Q: What surface of the target does this nanobody cover?

A: The target is a betaproteobacterial protein containing the C-terminal domain of type II secretion protein GspB. The binder covers strands bearing alanine, leucine and valine, beside loops and a charged helical stretch.

Q: Here are the sequences, numbered sequentially along each chain rather than by an antibody scheme.

Target: MPTFSELPVPIQQEIPSLSISAHAYSPVPRERLVGINDRVLREGAEAAPGLVLEQITPEGMIMSYKGYRFRRGVR

Starting binder: QVQLQESGGGLVQAGGSLRLSCAGSGRLSDFFMVAWFRQAPGKEREFVSSIFRESGYPVYRDSVKGRFTIARDNAANAVYLQMNSLKPEDTAVYYCAALDDGGEHFYWGQGTQVTVSS

The predicted pose of the binder on its target:
Amino acid sequence: MPTFSELPVPIQQEIPSLSISAHAYSPVPRERLVGINDRVLREGAEAAPGLVLEQITPEGMIMSYKGYRFRRGVR
Amino acid sequence: QVQLQESGGGLVQAGGSLRLSCAGSGRLSDFFMVAWFRQAPGKEREFVSSIFRESGYPVYRDSVKGRFTIARDNAANAVYLQMNSLKPEDTAVYYCAALDDGGEHFYWGQGTQVTVSS
């Protein structure tokens, strides 16, 4: 699975900048959350139009945009 | 409206310890999650630690793992952050935050100052 930086450059340019304020991973799926742009998001939520938070992982998250699935860290 | 109040901040030398406490106007055990954030001058607020209501599972930012411990005391209606081996870079205002089940935004306390001198 590619990282964000391995996506085609035009796709990278369409994805808005994300400010990640929190990343809480838990073995219990319903306890997983990420703070993005001052919103608390859970798996399946849209972080921006067309940008879906697919999974929250111990290291970061997996997102999708326009059929591209990619890994993102939480720095 | 929920009100959160932090306490236990202060001035401490590097290598020292402090314990922060968070109390609420309502029962903290009713929140899905209680967390600590901190904000140093000129920086964005950053996540430090959290504890989930149901599982009690603690989460820590990497830079504080092994030094900080989050704990909940339901009888005292409090959440604590035990901070050991403090470093100057831990200097910040520490905020307690709480999240309702299904909530999209944290409720925030007013903050307590922690200053670590070398």
């Amino acid at each position: 699975m590619p990282t964000f930086s391995e996506l085609p450059v035009p796709i990278q340019q369409e994805i808005p900048s994300l400010s990640i304020s929190a990343h809480a991973y838990s073995p219990v799926p319903r306890e997983r959350l990420v703070g993005i742009n001052d919103r608390v998001l859970r798996e399946g939520a849209e972080a921006a139009p067309g940008l879906v938070l697919e999974q929250i992982t111990p290291e970061g998250m997996i997102m999708s945009y326009k059929g591209y699935r990619f890994r993102r860290g939480v720095r | 409206q929920v009100q959160l109040q932090e306490s236990g901040g202060g001035l401490v030398q590097a290598g020292g310890s402090l314990r922060l406490s968070c109390a609420g106007s309502g029962r903290l055990s009713d929140f899905f999650m209680v967390a600590w954030f901190r904000q140093a001058p000129g920086k964005e607020r950053e996540f430090v630690s959290s504890i989930f209501r149901e599982s009690g599972y603690p989460v820590y930012r990497d830079s504080v793992k092994g030094r900080f411990t989050i704990a909940r005391d339901n009888a005292a209606n409090a959440v604590y952050l035990q901070m050991n081996s403090l470093k100057p870079e831990d200097t910040a205002v520490y905020y307690c935050a709480a999240l309702d089940d299904g909530g999209e935004h944290f409720y925030w306390g007013q903050g307590t100052q922690v200053t670590v001198s070398s």

Where do the answers come from?

A: Every structure and binding outcome here is a computed prediction, not a measurement.

Q: Is F52Y/Y57T, in CDR2, predicted to be better, worse or a tie?

A: A tie, so the starting design stays. Binder Tyr52 hydrogen-bonds to the backbone of target Glu31, but Thr57 gives up the old ring's packing on target Ser26 and Pro27. Gains and losses may cancel.

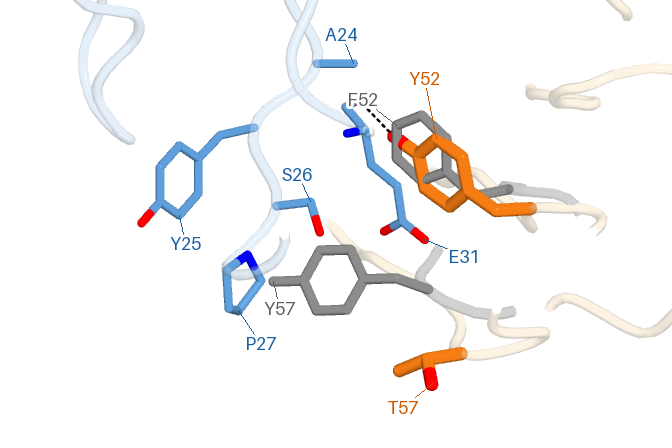
F52Y/Y57T near target Ser26, Pro27 and Glu31, with old side chains gray, new ones orange and target residues blue. Here and below, any dashes link polar atoms that lie close in one sampled model; some don't hold up in repeat predictions, and the text doesn't count them.

Q: Is F52H/S55Q expected to bind more tightly than the running best?

A: No, far more weakly. Binder Phe52 normally rests against target Ser26 and Glu31, while binder Ser55 hydrogen-bonds to that glutamate. The variant cannot be placed reliably, and neither change can be singled out.

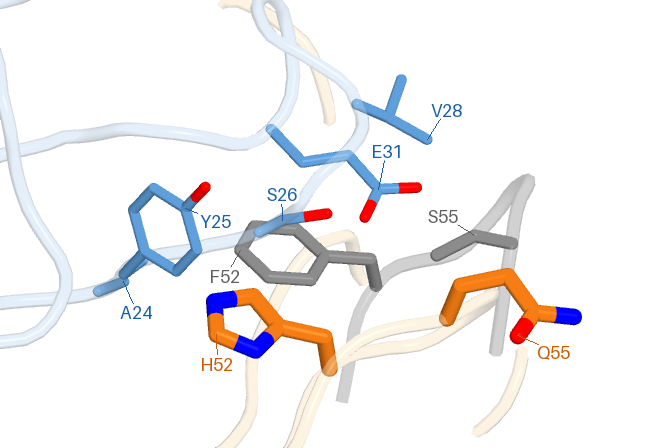
F52H/S55Q beside target Ser26, Val28 and Glu31.

Q: Would S55T be a predicted gain or loss?

A: Neither, and it is not kept. Threonine preserves serine's hydrogen bonds to target Glu31 and adds some packing there. The shared hydroxyl probably makes them interchangeable.

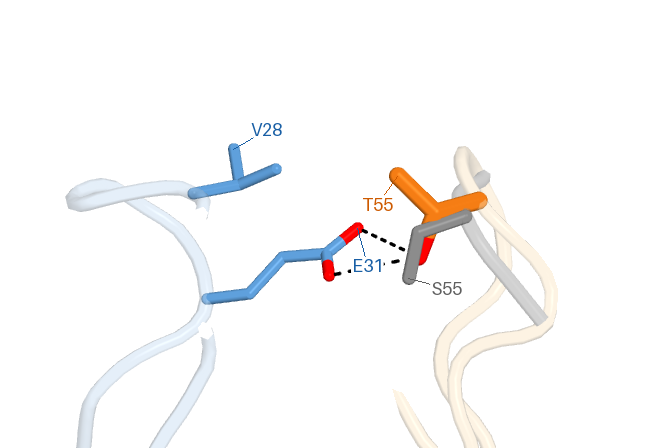
S55T with target Val28 and Glu31.

Q: Is F32K, in CDR1, modelled as a stronger or weaker binder?

A: Much weaker. Binder Phe32 lies against target Arg30, Glu31 and Arg42, whereas the lysine variant has no dependable pose. Losing the ring and putting a positive charge near two arginines could both hurt.

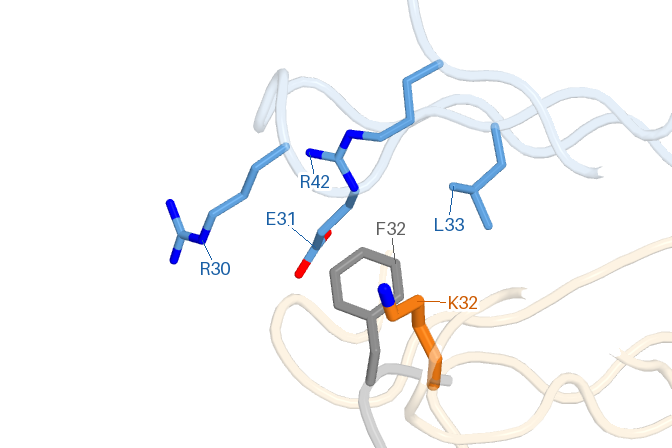
F32K among target Arg30, Glu31, Leu33 and Arg42.

Q: Is S55A/E104V likely to make the binder stickier?

A: No, it is predicted to be far less sticky. Alanine lacks the hydroxyl that bonds to target Glu31. Binder Glu104, in CDR3, pairs backbone to backbone with target Val40, which valine could in principle also do. That casts suspicion on S55A, but the variant's placement is uncertain.

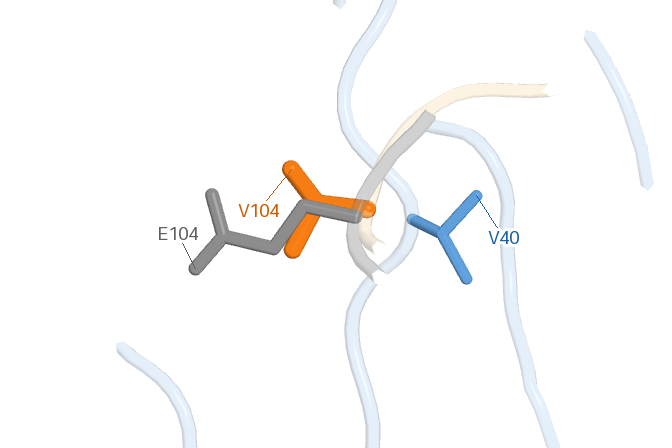
E104V near target Val40, with the variant laid onto the earlier design's pose.

Q: What's the computed binding outcome of D101T/F106L?

A: A large reduction. Binder Asp101 only grazes target Arg42, while binder Phe106 sits against target Val40. Leucine may cover that valine less well, though no clear pose emerges to support this.

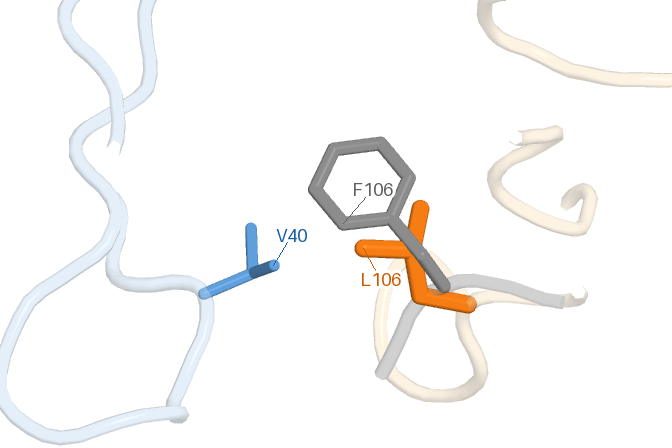
F106L near target Val40, superimposed on the earlier design's pose.

Q: Better, worse or a tie for G103D/F106V?

A: Worse, by prediction. Binder Gly103 lightly brushes target Val40 and Arg42, and the ring at binder position 106 is again removed. With no trustworthy pose, lost flexibility and lost packing are both plausible.

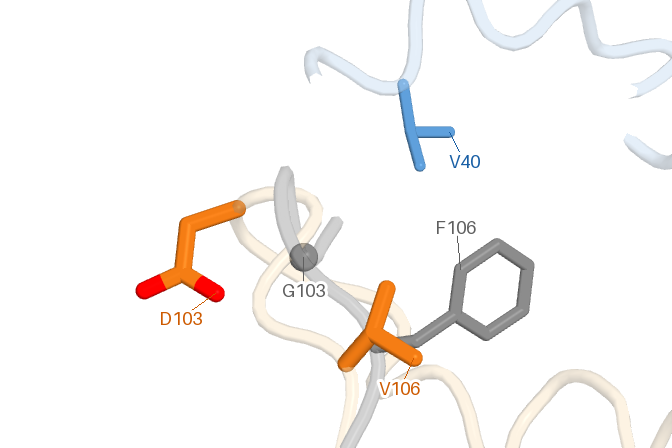
G103D/F106V by target Val40, overlaid on the earlier design's pose.

Q: Does F52Y/G102A bind more tightly in the predictions?

A: No, binding is weaker. Binder Gly102 makes only glancing contact with target Arg42, and the variant's position is unresolved. Since Tyr52 is tolerated alongside Y57T, the binder's CDR3 may need this glycine for its shape.

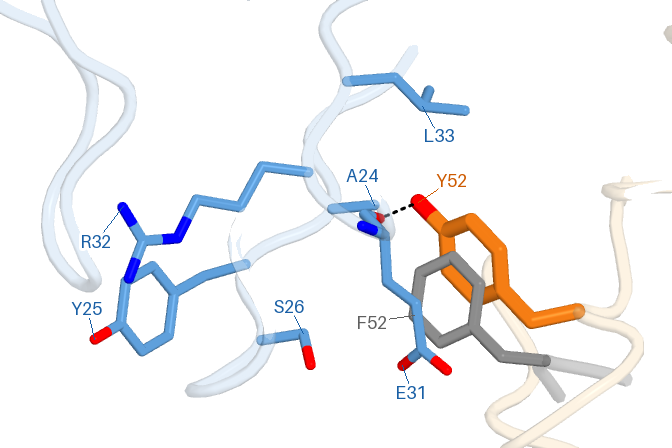
F52Y with target Ala24, Ser26, Glu31 and Leu33.

Q: Would F52W/E54D be a gain or a loss?

A: A predicted gain, and it becomes the running best. Binder Trp52 leaves target Ser26 and spreads over target Ala24, Glu31, Arg32 and Leu33. The shorter Asp54 keeps the binder's salt bridge to target Arg30 and adds a backbone hydrogen bond to target Glu31, despite their like charges. Either change could be responsible.

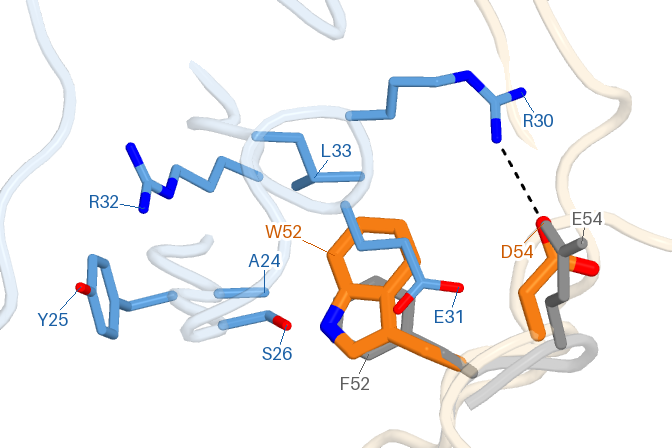
F52W/E54D against target Ala24 and Arg30 through Leu33.

Q: Is F32G/G103Y stronger or weaker than this running best?

A: Far weaker, as modelled. Binder Phe32 packs against target Glu31, and binder Gly103 now makes a backbone hydrogen bond to target Arg42. Stripping one site and crowding the other might each explain why no convincing pose remains.

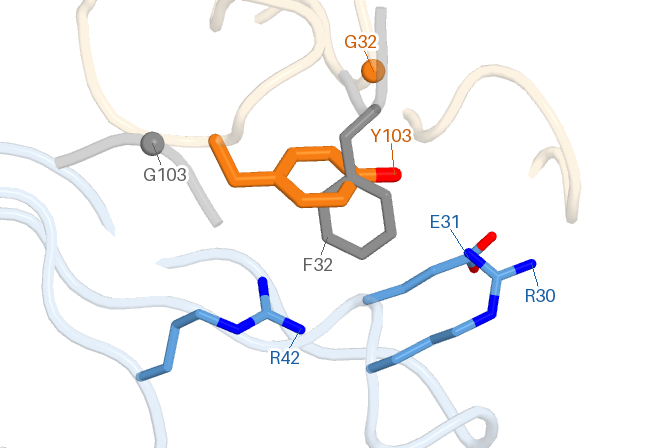
F32G/G103Y around target Arg30, Glu31 and Arg42.

Q: Is W52F alone expected to make it stickier?

A: No, likely unchanged, so Trp52 stays in the binder. Phenylalanine trades target Arg32 and Leu33 for Ser26 while holding Ala24 and Glu31. This suggests that E54D supplies most of the earlier gain.

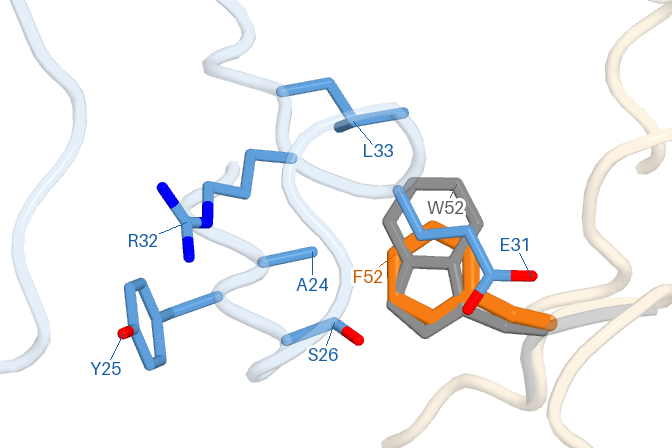
W52F beside target Ala24, Ser26, Glu31, Arg32 and Leu33.

Q: What happens to predicted binding with S55H/H105K?

A: It falls sharply. Binder Ser55 hydrogen-bonds to target Glu31, whereas binder His105 hardly reaches target Asp38 and Val40. Replacing the small hydroxyl side chain seems the likelier cause, but the variant gives no reliable structure to inspect.

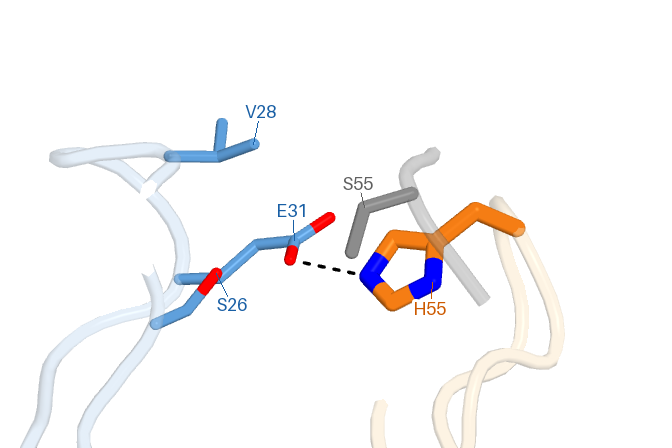
S55H near target Ser26, Val28 and Glu31.

Q: How would you tag D54S: better, worse or tie?

A: Far worse in the prediction. Serine cannot form the aspartate's salt bridge with target Arg30, and the binder loses its well-defined placement. As a lone change, this argues that the negative charge matters, even with target Glu31 nearby.

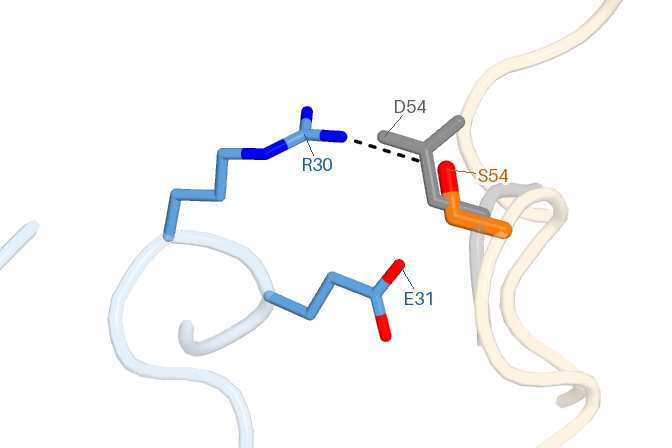
D54S with target Arg30 and Glu31.

Q: Does V59F bind more tightly than the running best?

A: Yes, it is predicted to, and it is carried forward. Valine reaches only target Ala24, while phenylalanine covers His23, Ala24 and Tyr25. The binder's framework Phe47 also gains packing on target His23 and Ala24. The broad ring probably buries more of this strand.

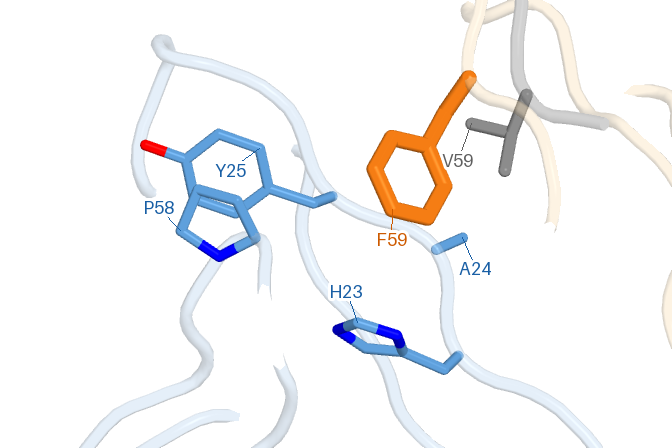
V59F with target His23, Ala24, Tyr25 and Pro58.

Q: Is W52F/P58K a gain or a loss for binding?

A: A computed gain, making it the running best. Binder Phe52 lies against target Ala24, Tyr25, Ser26 and Glu31, giving up Arg32 and Leu33. Elsewhere, binder Glu44 gains a hydrogen bond to target Ser19, and binder Arg53 no longer sits close to the like-charged target Arg30. Neither proline nor lysine at binder position 58 makes a lasting contact. The earlier tie for W52F hints at an indirect effect of P58K, although the smaller ring might also suit the binder's new Phe59.

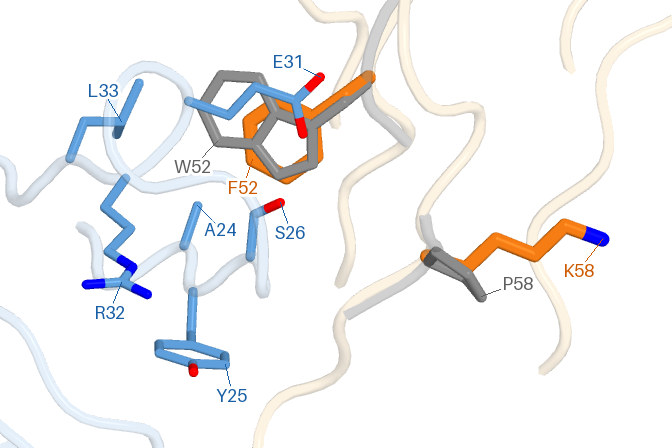
W52F/P58K with target Ala24 through Ser26 and Glu31 through Leu33.

Q: Should we expect Y57F/E104S to be stronger or weaker?

A: Predicted weaker. Binder Phe57 holds target Ser26 and Pro27 but loses Tyr25, while binder Ser104 retains the backbone bond to target Val40. Hydrogen bonds from binder Glu44 and Phe47 to target Ser19 and Ser21 disappear, though binder His105 gains one to target Asp38. The binder may sit differently, through either change.

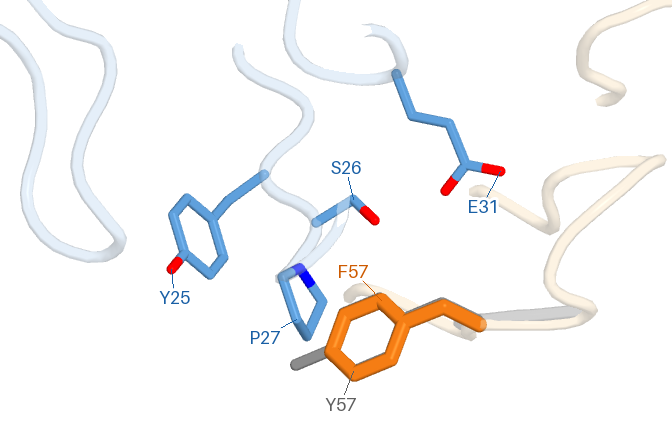
Y57F beside target Tyr25, Ser26, Pro27 and Glu31.

Q: Is D101E/E104T likely to be stickier?

A: No, predicted binding is about the same, and the running best stays. Glu101 loses the salt bridge that binder Asp101 now makes with target Arg30, while binder Thr104 keeps the backbone bond to target Val40. Binder Phe47 loses its bond to target Ser21, and binder His105 gains one to target Asp38. These contacts don't readily explain a tie.

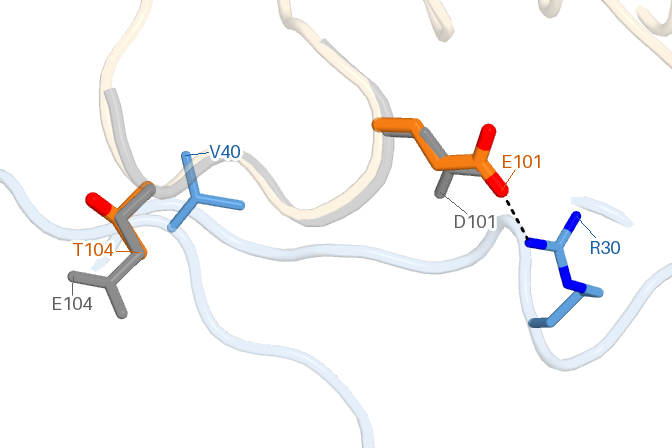
D101E/E104T near target Arg30 and Val40.

Q: Which design is best overall?

A: The one carrying E54D/P58K/V59F, with binder position 52 back at phenylalanine. It is predicted to bind far better than the start, with moderate confidence in the modelled interface.

Final binder: QVQLQESGGGLVQAGGSLRLSCAGSGRLSDFFMVAWFRQAPGKEREFVSSIFRDSGYKFYRDSVKGRFTIARDNAANAVYLQMNSLKPEDTAVYYCAALDDGGEHFYWGQGTQVTVSS

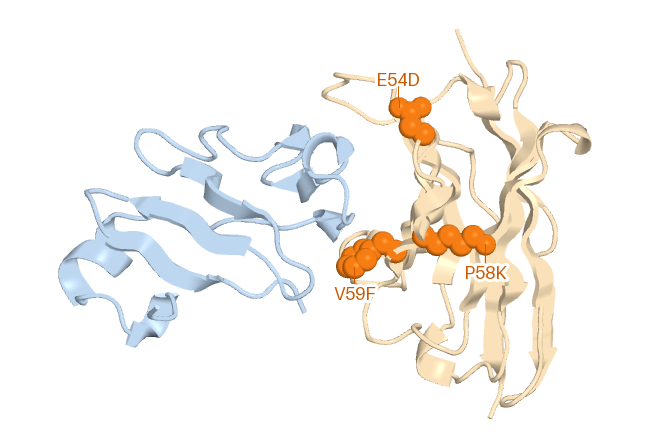
The whole final complex, with the target pale blue, the binder pale orange and the E54D/P58K/V59F side chains as orange spheres.

Q: So what does this target want from a binder?

A: At target Arg30 and Glu31, the predictions favor an acid at binder position 54, apparently best as aspartate, a small hydroxyl side chain at 55, and phenylalanine at 32. Along target Ala22 to Pro27 they favor aromatic cover from the binder: phenylalanine over valine at 59, and phenylalanine or tryptophan at 52, alongside Phe47 and Tyr57. Binder Lys58 may help indirectly.

Around target Val40, binder Leu99 and Phe106 provide packing, while position 104 bonds through its backbone with glutamate, serine or threonine.

The clearest things to avoid in the binder are serine at 54 and lysine at 32. The predictions also disfavor removing the hydroxyl at 55, shrinking Phe106, or replacing Gly102 or Gly103, though that evidence comes only from paired changes.